Scientist: The target is a bacterial KTSC domain-containing protein: MTDWVYVRSSAIRKVGYESASQRMYIDFNDSDPYYEFYGVPESVFKEFVNADSVGRYYHDYIKDQYDC

The starting antibody Fv, with each chain numbered sequentially, is: VH: EVQLLESGGGLVQPGGSLRLSCAASGFTISEHTMSWVRQAPGKGLEWVSSINGRGGRTYYADSVKGRFTISRDNSKNTLYLQMNSLRAEDTAVYYCARFPRMKRLGEVEDDVWGQGTTVTVSS VL: QAVLTQPASLSASPGASASLTCTLRSGLNITHFPVYWYQQKPGSPPQYLLRYLNDSVKQQGSGVPSRFSGSKDASANAGILLISGLQSEDEADYYCMIRLNGAYVFGGGTKLTVL

The predicted pose of the binder on its target:
Amino acid sequence: MTDWVYVRSSAIRKVGYESASQRMYIDFNDSDPYYEFYGVPESVFKEFVNADSVGRYYHDYIKDQYDC
Amino acid sequence: EVQLLESGGGLVQPGGSLRLSCAASGFTISEHTMSWVRQAPGKGLEWVSSINGRGGRTYYADSVKGRFTISRDNSKNTLYLQMNSLRAEDTAVYYCARFPRMKRLGEVEDDVWGQGTTVTVSS
Amino acid sequence: QAVLTQPASLSASPGASASLTCTLRSGLNITHFPVYWYQQKPGSPPQYLLRYLNDSVKQQGSGVPSRFSGSKDASANAGILLISGLQSEDEADYYCMIRLNGAYVFGGGTKLTVL
């Protein structure tokens, strides 16, 4: 079951997570379809969607750190 | 033509330092994660360090943390590995690499490896 | 304990198939990670062959023959590289790799001998 969270970001609309598969989904505002990221711990997903800047968190901690 | 060319290897004493360079052509290194991978004689591949594209965040294998520093000079399109406090177990061929990237619509951007540069740490 | 474990060597005859395993340590689940496979011949850098997450998410490297394929044995917590129709030029070292928490983790490699 995918848990989707809508976020406040100029670049990202929503982030989804599946704990059973450690798979995270990112729906970018200017992109369709969404991107899949693999082997993502749930704690990272929770930090990401609660970050002060979701866009900055993505570039600093998600992009190029988790396989997609 | 996409290429990576390493240089700066050589013979160095334990405790010494060496700086490796990797010149990239045919692509812009600041747009990719760039990595160093080493291979000791007769042994397997060991990832050493990476620097992420836009953010420039760095990652290190536990075996080299505190001794090695990855950096880049985007104006020269060149990746570096500063190696300090070298040990005999650091003896290896050092490869500069860009790992494959999966693009939208199932496209693959292929990996690129240099030819390697040899570092020998010996008294 | 190594993160990824591969047998040190494997032998197979020309025309046969070889099944190379890459076992992920306990505490991690192989089905969560795309498994990358690399071939390395003496004196050369490694070369990307393919990656395999599942039958829906898998990517062959440019110019890599379809006789190279990936799979997984979830019960063994292992990735598998299958090489069918073995040729003498397939004699090489084979490495698996996963991306884990910002790092790239290689297995120890398997030397495949074709004889």
């Amino acid at each position: 079951m995918t848990d989707w969270v809508y976020v406040r970001s100029s670049a990202i609309r929503k982030v989804g997570y599946e704990s059973a598969s450690q798979r995270m989904y990112i729906d970018f505002n200017d992109s369709d379809p969404y991107y899949e990221f693999y082997g993502v711990p749930e704690s990272v997903f929770k930090e990401f969607v609660n970050a002060d800047s979701v866009g900055r968190y993505y570039h600093d901690y998600i992009k190029d750190q988790y396989d997609c | 033509e996409v290429q990576l060319l390493e240089s700066g290897g050589g013979l160095v004493q334990p405790g010494g330092s060496l700086r490796l360079s990797c010149a990239a052509s045919g692509f812009t290194i600041s747009e990719h994660t760039m990595s160093w991978v080493r291979q000791a004689p007769g042994k397997g591949l060991e990832w050493v360090s990476s620097i992420n594209g836009r953010g420039g965040r760095t990652y290190y294998a536990d075996s080299v943390k505190g001794r090695f520093t990855i950096s880049r000079d985007n104006s020269k399109n060149t990746l570096y590995l500063q190696m300090n406090s070298l040990r005999a177990e650091d003896t290896a061929v050092y490869y500069c690499a860009r790992f494959p990237r999966m693009k939208r619509l199932g496209e693959v951007e292929d990996d690129v490896w240099g030819q390697g540069t040899t570092v020998t740490v010996s008294s | 304990q190594a993160v990824l474990t591969q047998p040190a060597s494997l032998s197979a005859s020309p025309g046969a198939s070889a099944s190379l395993t890459c076992t992920l340590r306990s505490g991690l689940n192989i089905t969560h990670f795309p498994v990358y496979w690399y071939q390395q011949k003496p004196g050369s850098p490694p070369q990307y062959l393919l990656r395999y997450l599942n039958d829906s998410v898998k990517q062959q490297g440019s110019g890599v023959p379809s006789r190279f394929s990936g799979s997984k044995d979830a019960s063994a917590n292992a990735g598998i590289l299958l090489i069918s129709g073995l040729q003498s030029e397939d004699e090489a070292d084979y490495y698996c790799m996963i991306r884990l928490n910002g790092a790239y983790v290689f297995g120890g490699g398997t030397k495949l001998t074709v004889l």

All structures and binding effects here are computed, not measured.

How do the predictions classify heavy Arg104→Ile with light Leu53→Asn?

Colleague: As strongly affinity-reducing. In the parent, heavy Arg104 rests against target Tyr35 and light Leu53 against target Tyr38. This design cannot be placed reliably on the target, so disturbed packing against those rings is only a possible cause.

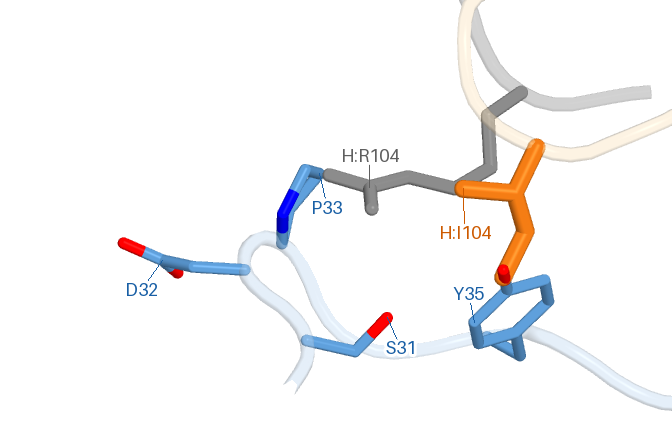
Heavy Arg104→Ile overlaid on the parent's pose, with the old side chain gray, the new orange, and target Ser31, Asp32, Pro33 and Tyr35 blue. Only one of the repeated predictions is pictured each time, with dashes for its possible hydrogen bonds; some don't hold up in repeat predictions, and the text doesn't count them.

Scientist: Does heavy Met102→Tyr with light Arg51→His improve binding?

Colleague: No, predicted binding is far worse. Heavy Met102 only grazes target Cys68, but light Arg51, a framework residue, hydrogen-bonds to that cysteine's backbone and forms a salt bridge with target Asp67. Histidine, shorter and mostly uncharged, probably replaces it poorly, though no dependable structure emerges.

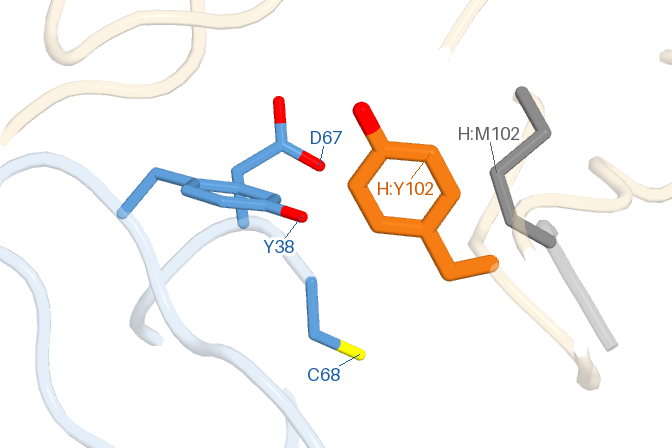
Heavy Met102→Tyr overlaid near target Tyr38, Asp67 and Cys68.

Scientist: Can you tell me whether heavy Arg57→Met with light Gly102→Ser helps or hurts?

Colleague: Neither; the prediction looks neutral. Methionine gives up arginine's hydrogen bond to the target Asp60 backbone and its contact with target Tyr61. Serine merely brushes target Gln65, where glycine makes a backbone hydrogen bond. Those contacts seem dispensable here, but the parent stays.

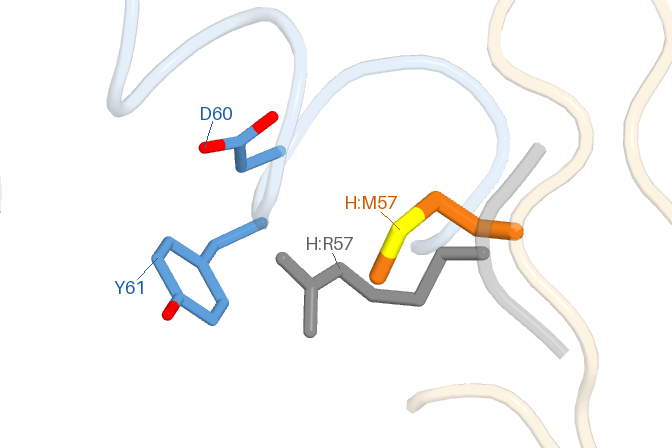
Heavy Arg57→Met beside target Asp60 and Tyr61.

Scientist: How would you classify light Phe33→Gly with light Pro34→Asn?

Colleague: Predicted affinity falls sharply. In the parent, light Phe33 lies against target Gly39, and light Pro34 against target Tyr38 and Asp67. The new contacts are uncertain, but removing both rings may cost packing and loosen CDR-L1.

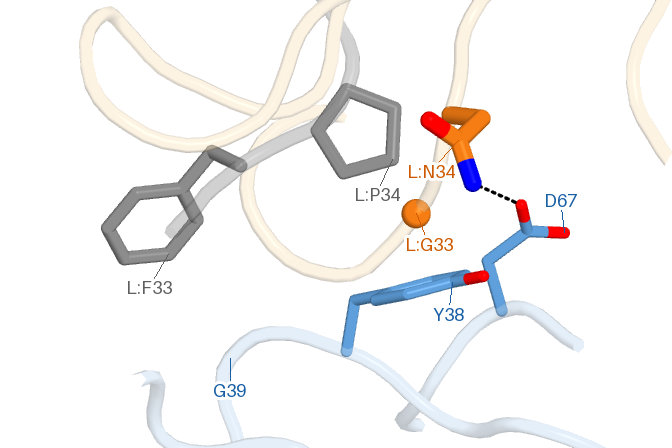
Light Pro34→Asn and Phe33→Gly with target Tyr38, Gly39 and Asp67.

Scientist: Do heavy Thr33→Asn, light Val57→Ile and light Asn101→His improve binding?

Colleague: No, it is predicted to be much weaker. Light Asn101 hydrogen-bonds to target Gln65 in the parent, while heavy Thr33 and light Val57 skim target Asp64 and Tyr38, respectively. Histidine may not reproduce that bond, but without a credible pose the cause stays open.

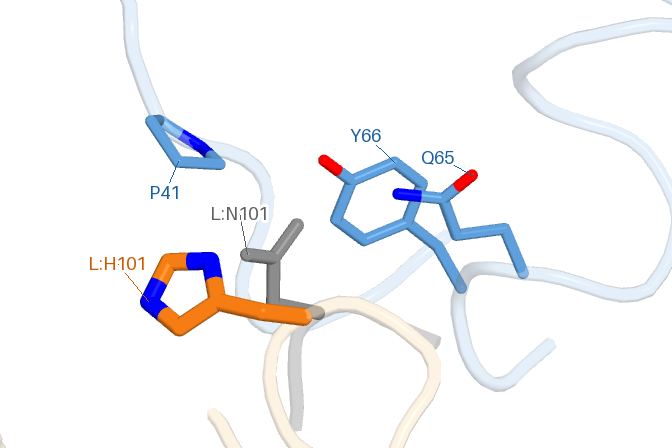
Light Asn101→His overlaid near target Pro41, Gln65 and Tyr66.

Scientist: Is binding better or worse with heavy Arg104→His, light Tyr36→Leu and light Arg51→Leu?

Colleague: Far worse, as modelled, with no settled pose. Light Tyr36 and Arg51 hold target Asp67 through a hydrogen bond and a salt bridge, and leucine's side chain can supply neither. Heavy Arg104's packing with target Tyr35 may suffer too.

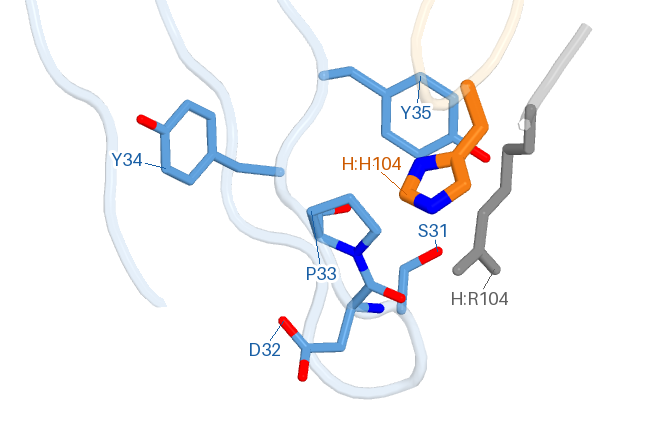
Heavy Arg104→His overlaid near target Ser31 through Tyr35.

Scientist: Where does light Pro34→Ala with light Asn101→Ile fall?

Colleague: It greatly reduces predicted affinity. Alanine offers target Tyr38 and Asp67 less surface than proline, and isoleucine lacks an amide for bonding to target Gln65. Either could matter; the complex is too uncertain to tell.

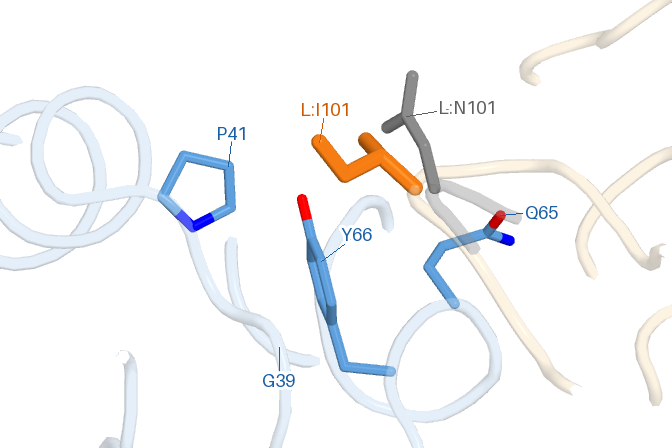
Light Asn101→Ile with target Gly39, Pro41, Gln65 and Tyr66.

Scientist: Does heavy Thr33→Lys with light His32→Lys help?

Colleague: No, computed binding is much worse. Light His32 sits against target Ser21 and hydrogen-bonds with target Ala20, Gln22 and Gly39, an arrangement flexible lysine may disturb. Adding positive charge at heavy 33, near target Asp64, brings no apparent rescue, and no reliable pose results.

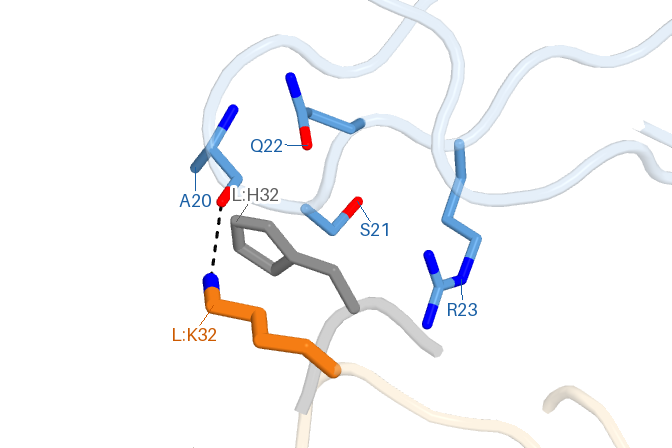
Light His32→Lys beside target Ala20, Ser21, Gln22 and Arg23.

Scientist: Can you tell me whether heavy Glu107→Ala with light Gly102→Leu improves or worsens binding?

Colleague: It improves predicted binding, and this design becomes the parent. Light Leu102 packs against target Gln65, replacing glycine's backbone hydrogen bond. Heavy Arg57 trades contact with target Tyr61 for a salt bridge to target Asp60, and light Arg99 stops packing against target Gln65. Heavy 107 has no lasting contact either way, though shedding negative charge may suit this acidic site. Neither change can be credited alone.

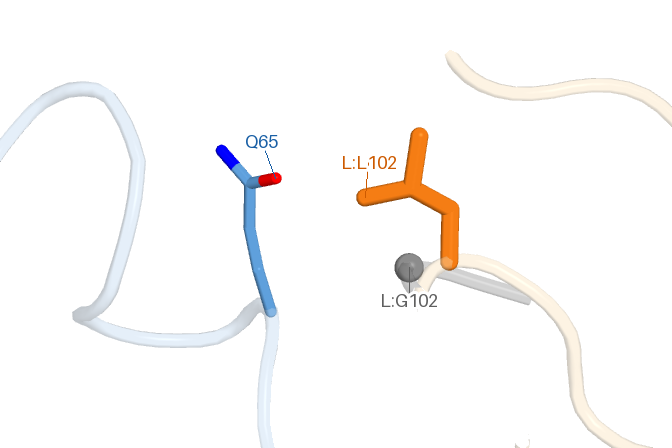
Light Gly102→Leu beside target Gln65.

Scientist: How would you classify heavy Arg57→Ala with light Asn101→Ile?

Colleague: Strongly affinity-reducing in the prediction, with no trustworthy pose. Alanine cannot keep the salt bridge to target Asp60. Light Asn101 now only grazes target Gln65 and Tyr66, but branched, nonpolar isoleucine might fit its loop poorly.

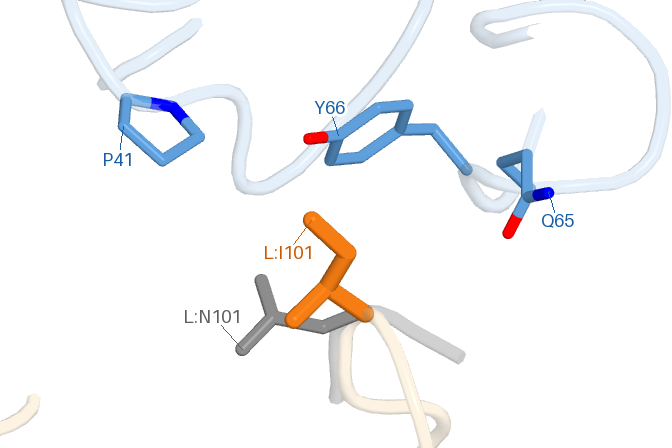
Light Asn101→Ile near target Pro41, Gln65 and Tyr66.

Scientist: Do heavy Thr33→Ser, heavy Arg54→Gly and light Leu53→Lys improve binding?

Colleague: No, expected binding drops steeply. In this parent, heavy Thr33 brushes target Asp64, heavy Arg54 packs and hydrogen-bonds with target His59, and light Leu53 meets target Tyr38. The new arrangement is unresolved, but glycine removes a contacting side chain and lysine brings charge to a hydrophobic contact.

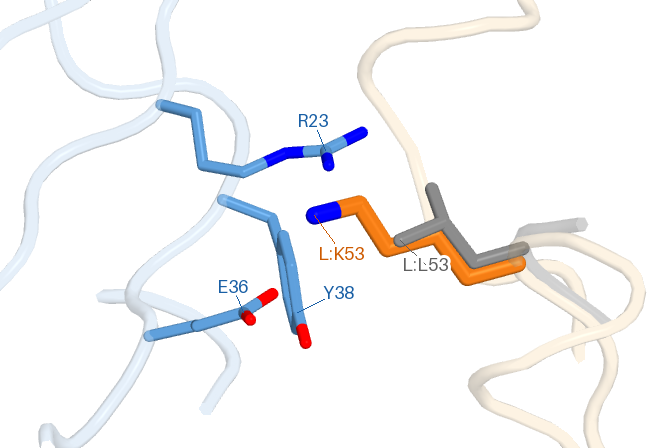
Light Leu53→Lys overlaid near target Arg23, Glu36 and Tyr38.

Scientist: Do heavy Arg54→Gly, heavy Arg57→Lys and light Asn101→Asp strengthen or weaken binding?

Colleague: They weaken predicted binding greatly, leaving no convincing pose. Lysine keeps the charge that pairs with target Asp60, but the side chain meeting target His59 is gone. Aspartate, near target Gln65 and Tyr66, may also be repelled by the surrounding acidic loop.

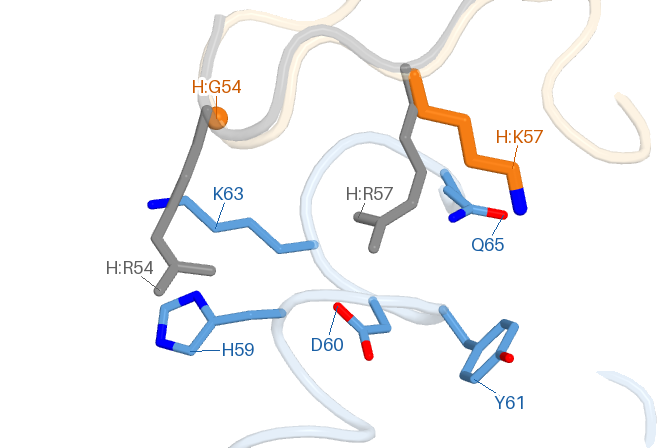
Heavy Arg57→Lys and Arg54→Gly overlaid near target His59, Asp60, Tyr61, Lys63 and Gln65.

Scientist: What is the verdict on heavy Arg54→Gly, light Pro34→Phe and light Leu102→Gly?

Colleague: A large loss of computed affinity. The glycines remove side chains touching target His59 and Gln65, and phenylalanine may crowd target Tyr38 and Asp67 where proline fits. That is inference, since the design's placement is unclear.

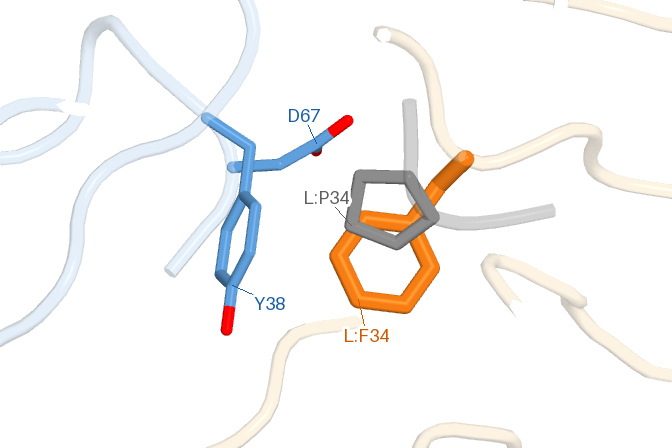
Light Pro34→Phe beside target Tyr38 and Asp67.

Scientist: Do Thr33→Ala, Arg54→Gly and Arg57→Ala, all heavy, improve binding?

Colleague: No, they make predicted binding worse. Heavy Ala33 packs more closely with target Asp64, light Arg99 gains contact with target Gln65, and light Leu102 reaches target Tyr66. However, the hydrogen bond to target His59 and salt bridge to target Asp60 disappear. The decline is milder than in earlier designs sharing these arginine changes, suggesting their other changes add harm.

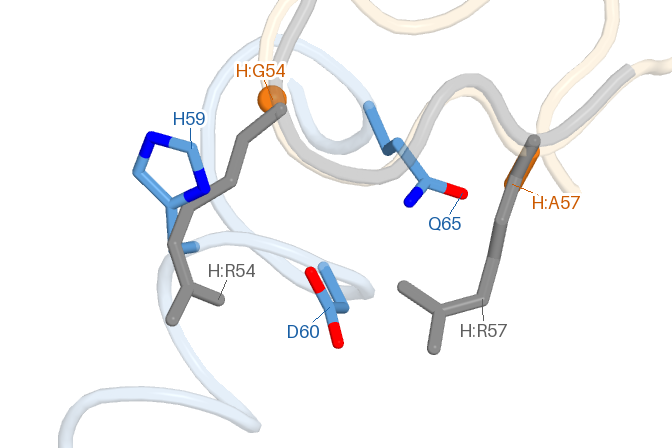
Heavy Arg57→Ala and Arg54→Gly near target His59, Asp60 and Gln65, with the parent overlaid on the new pose.

Scientist: Can you tell me whether heavy Lys103→Arg, heavy Leu105→Arg and light Phe33→Leu help or hurt?

Colleague: They help predicted binding, making this the new parent. Light Leu33 lies against target Tyr38, whereas phenylalanine meets target Gly39. Light Arg99 gains a hydrogen bond to the target Gln65 backbone, and light Leu102 adds packing with target Tyr66. Heavy Arg57 returns to target Tyr61 and loses its salt bridge, while light His32 loses its bonds to target Ala20 and Gln22. Neither new arginine steadily touches the target, though their charge could contribute from a distance, so leucine cannot take sole credit.

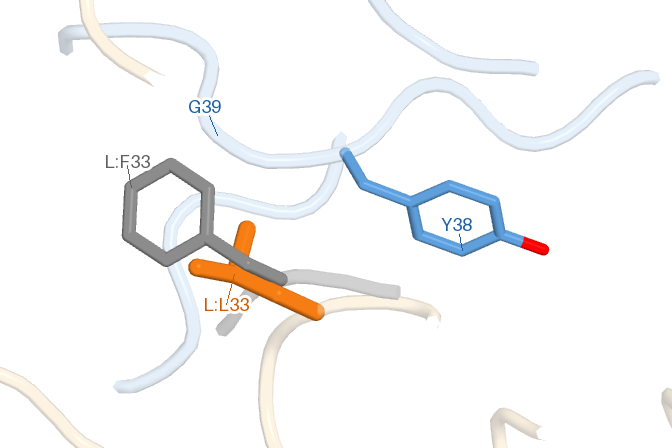
Light Phe33→Leu beside target Tyr38 and Gly39.

Scientist: How would you classify heavy Asn52→Leu, heavy Gly53→Asn and light Arg99→Tyr?

Colleague: As sharply reducing modelled affinity. Heavy 52 still skims target Asp64 and Gln65, and heavy Asn53 gains a hydrogen bond to that aspartate. Light Tyr99 packs with target Tyr66 and Asp67 but lacks arginine's bond to target Gln65, and light Leu102 loses target Tyr66. Those losses, with less positive charge near target Asp67, may outweigh the gains.

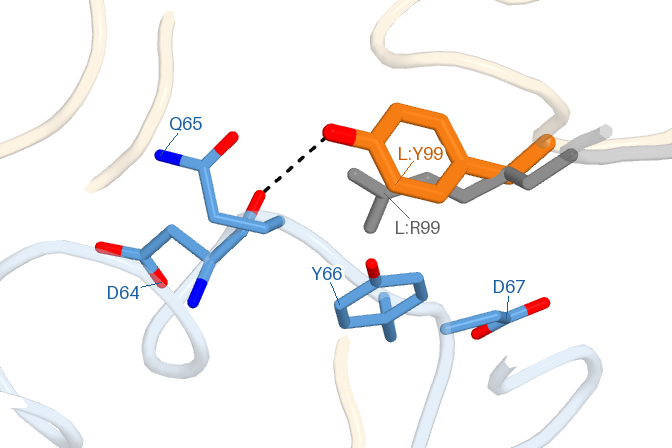
Light Arg99→Tyr with target Asp64, Gln65, Tyr66 and Asp67.

Scientist: Do Gly53→Ser, Gly106→Asn and Val108→Gly, all heavy, improve binding?

Colleague: No, predicted binding is far poorer, with no dependable pose. None of these positions steadily touches the target in the parent, so contacts do not explain it. Altered loop shape is one possibility.

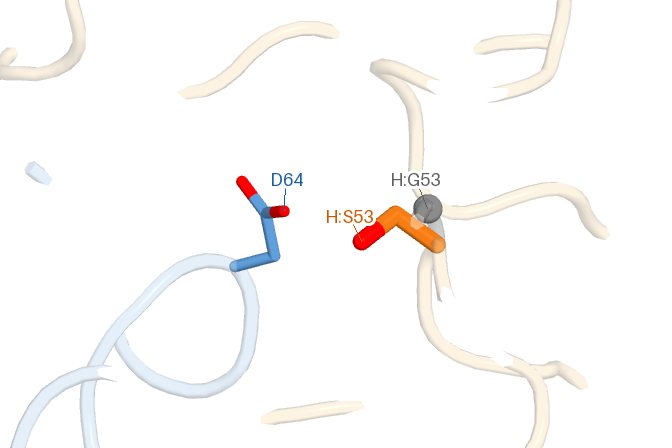
Heavy Gly53→Ser overlaid near target Asp64.

Scientist: Which design is best overall?

Colleague: The one carrying heavy Lys103→Arg, Leu105→Arg and Glu107→Ala with light Phe33→Leu and Gly102→Leu. Its predicted binding is far better than the starting design's, with moderate confidence in the interface. Its sequence is: VH: EVQLLESGGGLVQPGGSLRLSCAASGFTISEHTMSWVRQAPGKGLEWVSSINGRGGRTYYADSVKGRFTISRDNSKNTLYLQMNSLRAEDTAVYYCARFPRMRRRGAVEDDVWGQGTTVTVSS VL: QAVLTQPASLSASPGASASLTCTLRSGLNITHLPVYWYQQKPGSPPQYLLRYLNDSVKQQGSGVPSRFSGSKDASANAGILLISGLQSEDEADYYCMIRLNLAYVFGGGTKLTVL

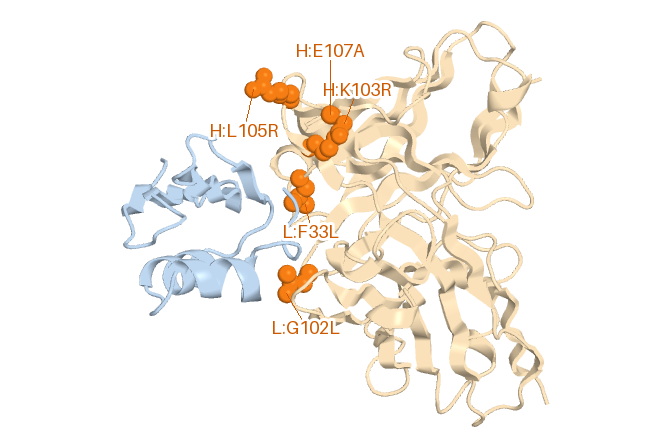
The whole final complex, with the target pale blue, the binder pale orange and changed side chains as orange spheres.

Scientist: What does this target want from a binder?

Colleague: The predictions favor an interface led by the light chain. Target Asp67 takes a hydrogen-bond donor at light Tyr36 and positive charge at light Arg51 and Arg99. Target Tyr38 takes nonpolar packing from light Leu33, Pro34 and Leu53. Light Leu102 covers target Gln65 and Tyr66, and light His32 rests on target Ser21. From the heavy chain, Arg104 pairs with target Asp32 and lies against target Tyr35, Tyr59 hydrogen-bonds to target Gln65, and the seemingly more tolerant Arg57 meets target Asp60 and Tyr61.

The predictions disfavor stripping the polar partners of target Asp67, making the contacts around target Tyr38 polar, or replacing light Pro34, light Asn101 or heavy Gly53. Because every design combines changes, these preferences remain inferences for any single position.